Editing a Minibinder Against a Type III Secretion System Chaperone

The target is a type III secretion system chaperone from Myxococcota, or possibly one domain of it.

Target sequence: MEEVVDHQARVAQFLEQFGRERNLSLPTLSAEGVGSIQRGSAVVSIHVLADRGVLLLLSRLAAAPQLDAAKATRLLTASFIETGDAAFALHPQTGDLYLRILRGLEGLDYAEFEDIVHSIAKTADAWDDKLKLELGDPAEPK

Starting binder: SITLEEFYDAMIRLFDPPDPAAFRRMAERVVRDSRGGNGSNLVDREEYDRLQLFIAVRYLYGQ

Predicted structure:
């Protein structure tokens, strides 16, 4: 009476369906549950963290931006609702700026998978210009 | 491009793990998984950035 759910296989099927519906040739998930999707200028990395029961989506926005307290506060404030399903996060070693979605694997279906992939990619595209405006330094050398 | 040895050395310096040998073995697994068995000794900038992220996820989340 044991239900065995292979979350990695389920997400692999979602990724395949996502590609089929859009006529895209997407890379398959790796043996360790890692994949990626390119949508426009955004690259979304996909990580099935089965031992933790979560799906992690990441999209890099900027390489190690220089953040003072006001800029860091702006990003935290934006993460309340302006980034939709995603939130801003800093890579703890490099300081690179990412959008991040963390979703439970239990009960995840294709419609939810499609929605969060679309959401993070759309948000990354929308914030590309906003980050230049809000994090840019007019005095930076050309 | 850099060599795989240079890449692993850079990752160990970046992550500063308490057990570099164990970290190295994990990083090697990440590289093999990403490449599907490709034996190239070189890492270009785009692959460097991807592998750095994949290593970070694996290391920080314990997969």
């Amino acid at each position: 009476m044991e239900e065995v759910v292979d979350h990695q296989a389920r997400v692999a099927q979602f990724l395949e369906q996502f590609g089929r519906e859009r006529n895209l040739s997407l890379p398959t998930l790796s043996a360790e549950g890692v994949g990626s999707i390119q949508r426009g200028s955004a690259v979304v990395s996909i990580h099935v963290l089965a031992d933790r029961g979560v799906l992690l989506l990441l999209s890099r926005l900027a390489a190690a931006p220089q953040l003072d307290a006001a800029k860091a506060t702006r990003l935290l404030t934006a993460s309340f609702i302006e980034t939709g399903d995603a939130a801003f996060a800093l890579h703890p070693q490099t300081g690179d700026l990412y959008l991040r979605i963390l979703r439970g694997l239990e009960g995840l279906d294709y419609a939810e998978f499609e929605d969060i992939v679309h959401s993070i990619a759309k948000t990354a595209d929308a914030w590309d210009d906003k980050l230049k405006l809000e994090l840019g330094d007019p005095a930076e050398p050309k | 491009s850099i060599t795989l040895e240079e890449f692993y050395d850079a990752m160990i310096r970046l992550f500063d793990p308490p057990d570099p040998a164990a970290f190295r073995r994990m990083a090697e697994r990440v590289v093999r998984d990403s490449r599907g068995g490709n034996g190239s000794n070189l890492v270009d900038r785009e692959e460097y950035d991807r592998l750095q992220l994949f290593i970070a996820v694996r290391y920080l989340y314990g997969q």

All structures and binding outcomes here are computed predictions, and none comes from an experiment.

1. Q: Binder F15, in helix 1, rests on target Q93, while L53, in helix 3, lies against target L58 and Y98. What do F15->Y and L53->E do?
A: Predicted affinity is much higher, and this variant becomes the best design so far. The old packing survives, Y15 adds a hydrogen bond to target H91, and E53 hydrogen-bonds to target S45 and H47. Binder D49 and V57 also gain packing against target R60 and L49, respectively. Satisfying these polar partners without losing packing probably explains the pair's success.

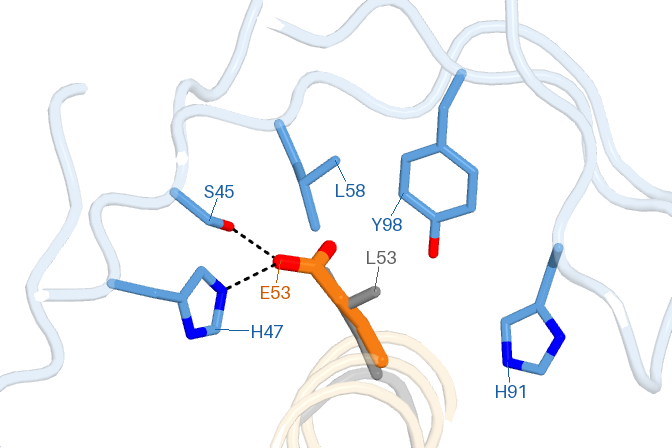
L53->E, with the old side chain gray, the new one orange, and target S45, H47, L58, H91 and Y98 blue. The close-ups each come from a single predicted structure, whose polar contacts are dashed; only those that persist from model to model count as bonds in the text.

2. Q: Binder Y15 contacts target H91 and Q93, and A56, in helix 3, also touches that histidine. What follows from Y15->L and A56->I?
A: The pair is predicted to be strongly deleterious and is dropped. No reliable bound structure emerges. Leucine cannot make tyrosine's hydrogen bond, and isoleucine may crowd target H91.

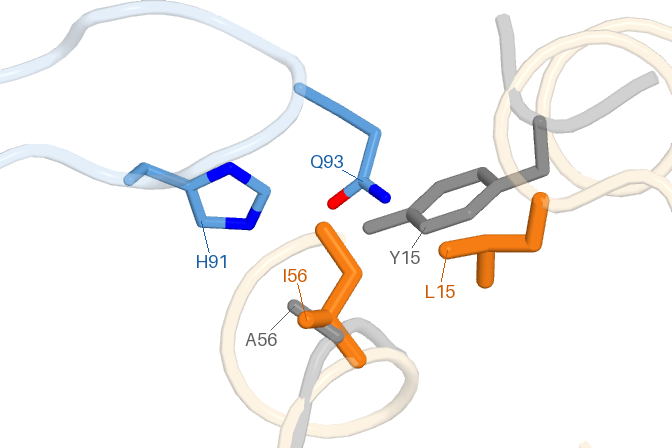
Y15->L and A56->I beside target H91 and Q93.

3. Q: Binder Q63, in the terminal loop, only grazes target R52. What if Q63->D accompanies Y15->T, which replaces the partner of target H91 and Q93?
A: Predicted affinity is lower, so neither edit stays. T15 loses the hydrogen bond and hardly reaches target Q93, D63 has no lasting partner, and binder L60 leaves target P92. Threonine is probably too short to stand in for tyrosine.

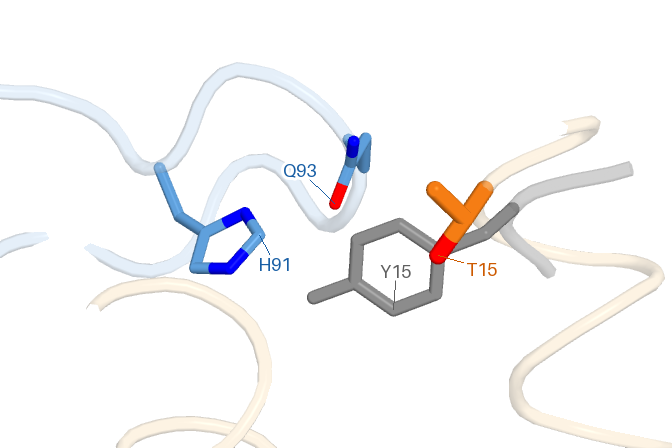
Y15->T beside target H91 and Q93.

4. Q: Binder E53 hydrogen-bonds to target S45 and H47, and its neighbour F54 leans on target V34 and H47. How do E53->Q and F54->V fare?
A: They are predicted to diminish binding and are set aside. Q53 keeps glutamate's contacts, while binder V54 touches target V34 but not H47. The cost could lie in the missing charge, the reduced packing, or both.

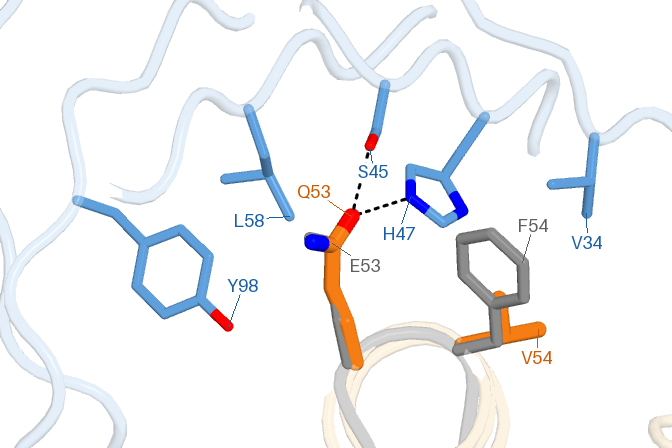
E53->Q and F54->V among target V34, S45, H47, L58 and Y98.

5. Q: What about E53->S, at the position bonded to target S45 and H47, with Q63->E, at the one brushing target R52?
A: Predicted affinity is much lower, and the variant is discarded. Its placement on the target is uncertain. Serine can form hydrogen bonds, but likely lacks the reach to make these or to lie against target L58 and Y98.

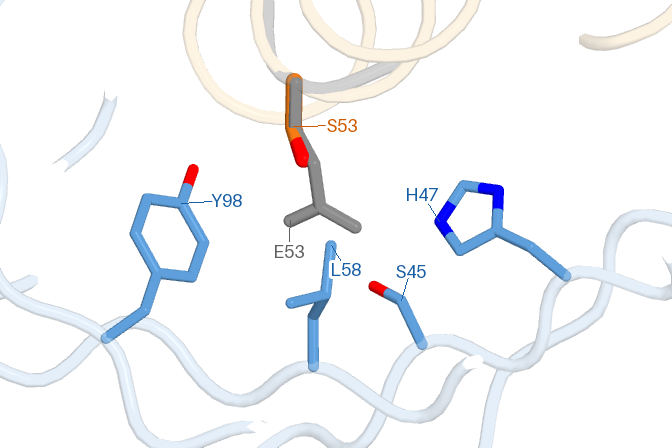
E53->S, laid onto the earlier design's pose, with target S45, H47, L58 and Y98.

6. Q: Binder D33, in helix 2, hydrogen-bonds to target S30 and the backbone of target A31 and E32. Binder F54 touches target V34 and H47. What comes of D33->Y and F54->Y?
A: Together they are predicted to diminish binding sharply, and neither is kept. Y33 rests on target A31 and E32 without any of aspartate's hydrogen bonds. Y54 retains the old packing, and binder E53 gains a hydrogen bond to target Y98. The lost bonds at position 33 are the likelier cause.

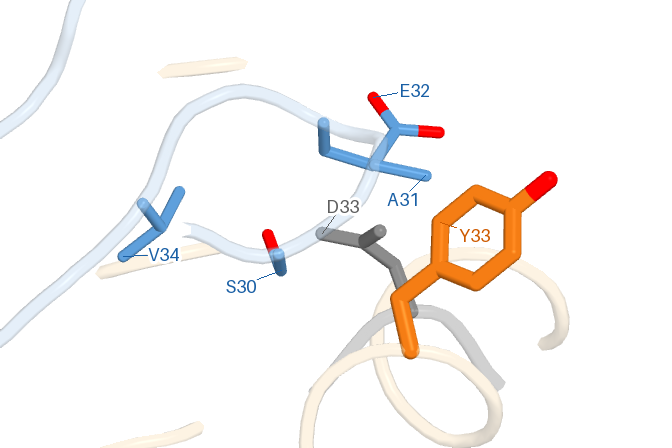
D33->Y beside target S30, A31, E32 and V34.

7. Q: Binder E53 and F54 share target H47, and also reach target S45 and V34, respectively. What happens with E53->Q and F54->N?
A: This variant is predicted to be strongly deleterious and is rejected. It yields no dependable contacts. It differs from variant 4 only at position 54, so asparagine seems to suit that site less than valine does, perhaps because it packs poorly and is unfavourable in helices.

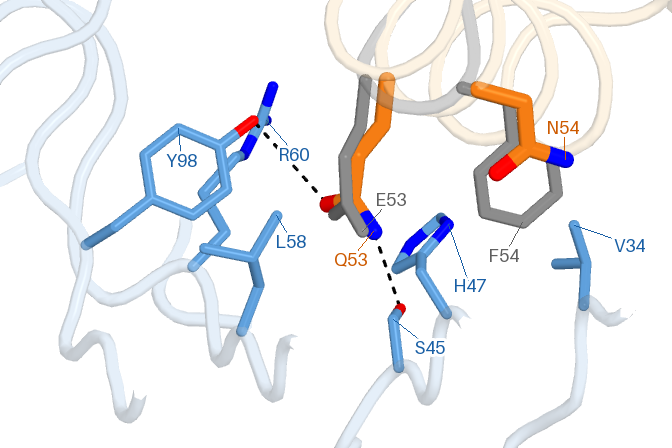
E53->Q and F54->N among target V34, S45, H47, L58 and Y98.

8. Q: Binder Y15 hydrogen-bonds to target H91, and E53 to target S45 and H47. How do the similarly shaped replacements Y15->F and E53->Q compare?
A: Predicted affinity is lower, so Y15 and E53 remain. F15 still touches target Q93 but has no hydroxyl for target H91, and Q53 preserves the existing contacts. The hydroxyl, the charge, or both appear to contribute something beyond shape.

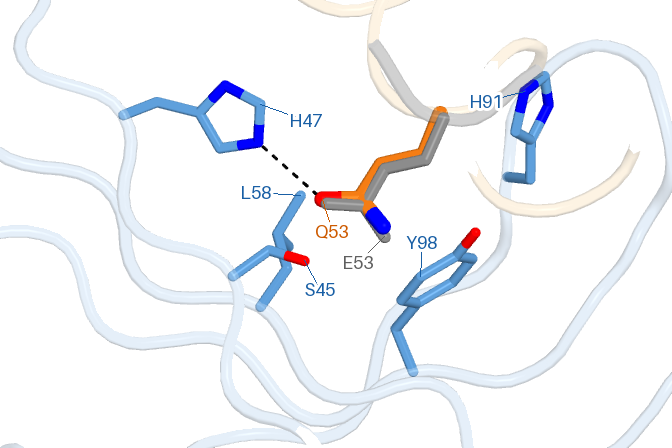
E53->Q with target S45, H47, L58, H91 and Y98.

9. Q: Binder E53 sits among target S45, H47, L58 and Y98, and L60, late in helix 3, meets target P92. What do E53->Y and L60->Y bring?
A: Much lower predicted affinity rules out the pair. The binder has no convincing modelled position. Bulky rings may simply not fit, though either edit could be responsible.

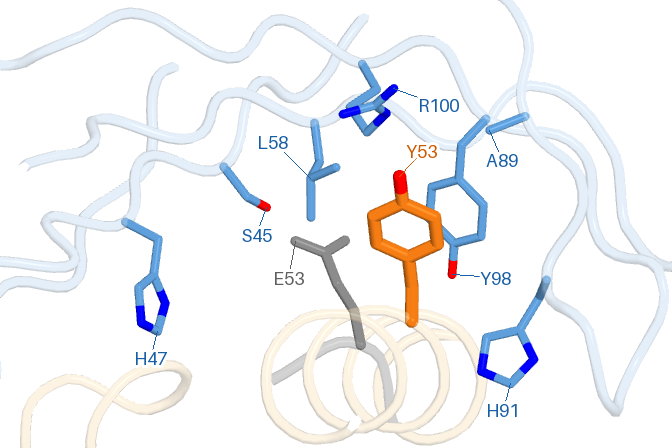
E53->Y with target S45, H47, L58, H91 and Y98.

10. Q: Binder D33 bonds to the target loop from S30 to E32, and binder R58, in helix 3, forms a salt bridge with target E32. What is the effect of D33->Q and R58->M?
A: The edits are predicted to diminish binding greatly and are not retained. The complex is too uncertain to inspect. Methionine cannot form the salt bridge, and the longer, neutral glutamine may fit the loop poorly.

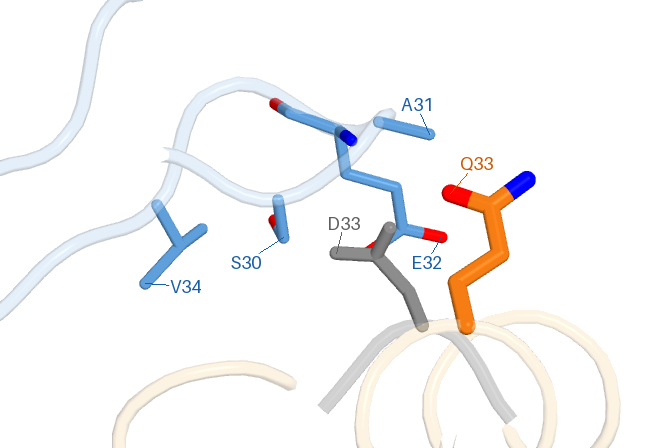
D33->Q near target S30, A31, E32 and V34.

11. Q: Binder D33 lies close to the like charge of target E32, the partner of binder R58. What if D33->R and R58->V relocate the positive charge?
A: Predicted affinity is far lower, leaving the best design so far unchanged. No trustworthy arrangement is found. Arginine complements the loop's charge, but its side chain cannot accept hydrogen bonds from backbone amides, and valine gives up the salt bridge. Either loss may outweigh the relief from repulsion.

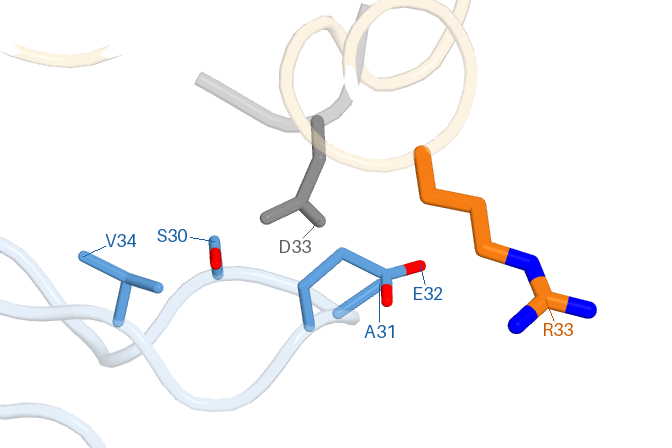
D33->R near target S30, A31, E32 and V34.

12. Q: Binder Y15 and E53 hydrogen-bond to target H91 and H47, respectively. Where do Y15->E and E53->K lead?
A: The combination is predicted to be severely deleterious and is dropped. Its contacts cannot be assigned with confidence. Plausibly the ring is missed at 15, or lysine, a positive hydrogen-bond donor, mismatches a site that accommodates a negative acceptor.

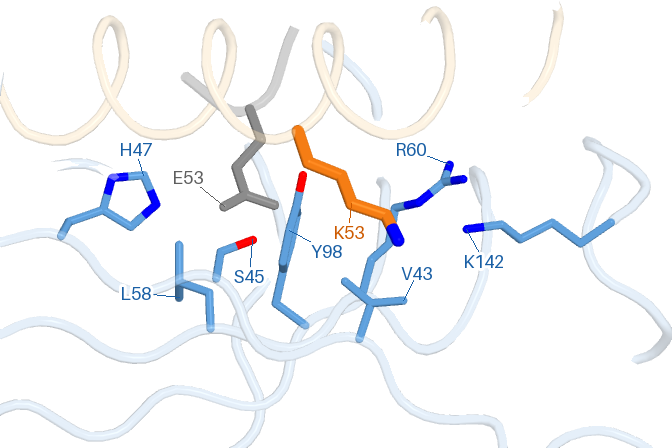
E53->K with target S45, H47, L58, R60 and Y98.

13. Q: In helix 3, binder D49 forms a salt bridge with target R60, while Q52 touches target T94 and hydrogen-bonds to target D96. What do D49->E and Q52->N change?
A: They are predicted to boost binding, and both enter the best design so far. E49 keeps the salt bridge and packing with target R60. N52 trades its former partners for hydrogen bonds to target H91, including one involving backbone. That anchoring may explain the gain, although the longer acid could also help.

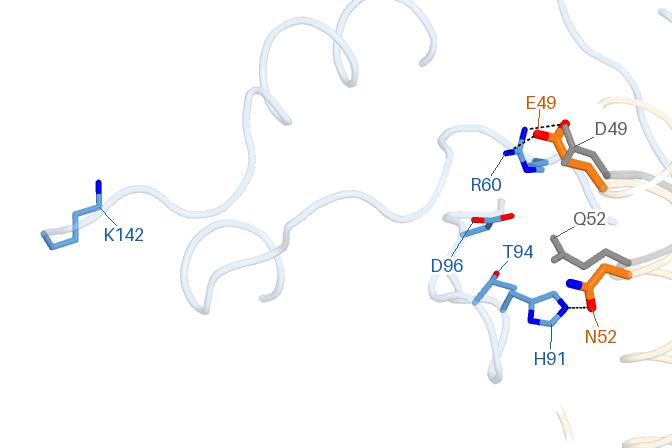
Q52->N and D49->E beside target R60, H91, T94 and D96.

14. Q: Binder F54 lies against target V34 and H47, and L60 against target P92. How does the design respond to F54->T and L60->N?
A: Predicted affinity is higher, and both edits are carried forward. T54 keeps only the contact with target H47. N60 stays against target P92 and adds a hydrogen bond to target Q93, a plausible source of the gain. A ring at 54 appears dispensable in this setting.

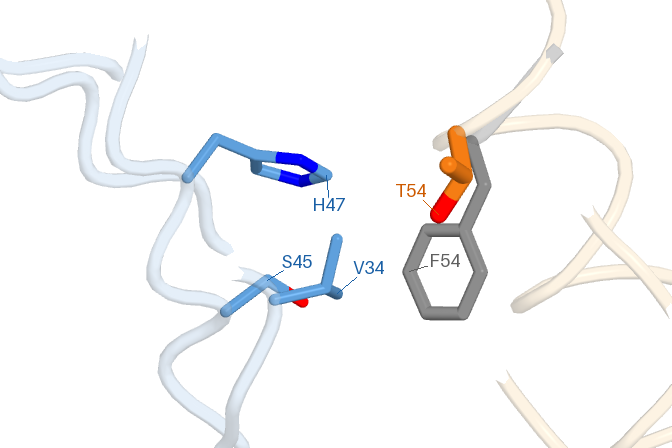
F54->T beside target V34, S45 and H47.

15. Q: In helix 1, binder L14 rests on target Q93 and T94, and Y15 contacts target H91 and Q93. What results from L14->Q and Y15->E?
A: They are predicted to be strongly deleterious, so L14 and Y15 stay. Both new residues touch only target Q93, and binder N60 loses its contacts with target P92 and Q93. The hold on this whole target loop seems to loosen.

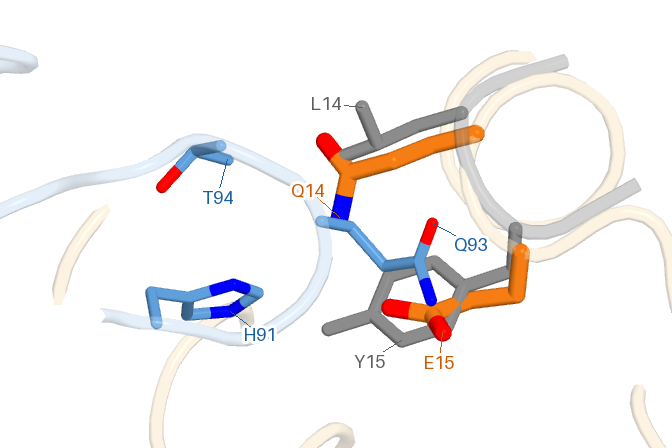
L14->Q and Y15->E beside target H91, Q93 and T94.

16. Q: Binder D33 bonds to target S30, A31 and E32, while V57, in helix 3, nestles against target H47, L49 and L56. What if D33->E and V57->I each add a carbon?
A: Predicted affinity is much lower, and neither edit is adopted. E33 still touches target A31 and E32, but loses the hydrogen bonds while staying near the like charge. I57 keeps valine's partners. Elsewhere, binder Y15 loses its bond to target H91, and T54 leaves target H47. Aspartate's length probably matters, though extra bulk at 57 might also shift the binder.

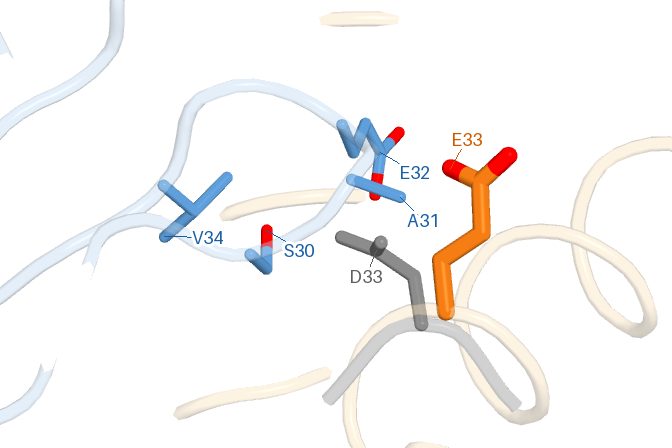
D33->E near target S30, A31, E32 and V34.

The best design overall is variant 14, which carries F15->Y, D49->E, Q52->N, L53->E, F54->T and L60->N. Its interface is modelled with confidence, and its predicted affinity is much higher than that of the starting binder.

Final binder: SITLEEFYDAMIRLYDPPDPAAFRRMAERVVRDSRGGNGSNLVDREEYERLNETIAVRYNYGQ

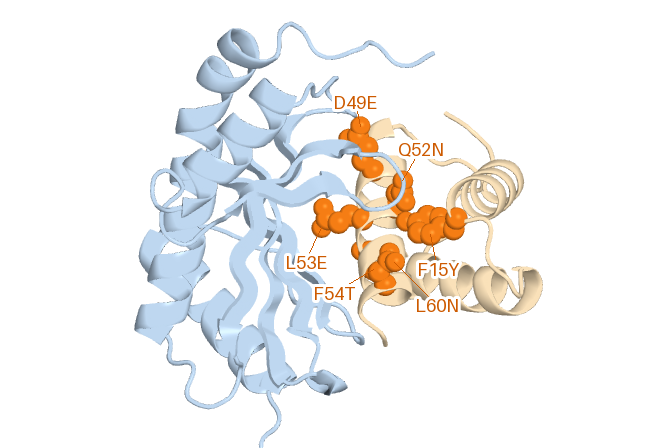
The final complex, with the target pale blue, the binder pale orange, and side chains that differ from the start as orange spheres.

The predictions favour a binder that adds hydrogen bonds while keeping most of its packing. Because edits come in pairs, preferences at single positions are inferences. Helix 3 carries most of the interface, with glutamate at 53 bonding to target S45, H47 and Y98 in the final model. Around it, the predictions favour an acid at 49 for target R60, arginine at 58 for target E32, and asparagines at 52 and 60 for target H91 and Q93. Compact binder residues T54, A56 and V57 supply packing, and Y61 covers target L49, R52 and V54.

The other binder helices hold target loops, with leucine at 14 and tyrosine at 15 favoured beside target H91 to T94, and aspartate at 33 beside target S30 to E32. The predictions argue against replacing D33, even with glutamate, removing tyrosine's ring or hydroxyl at 15, giving up the salt bridge at 58, or placing a short, aromatic or positive side chain at 53.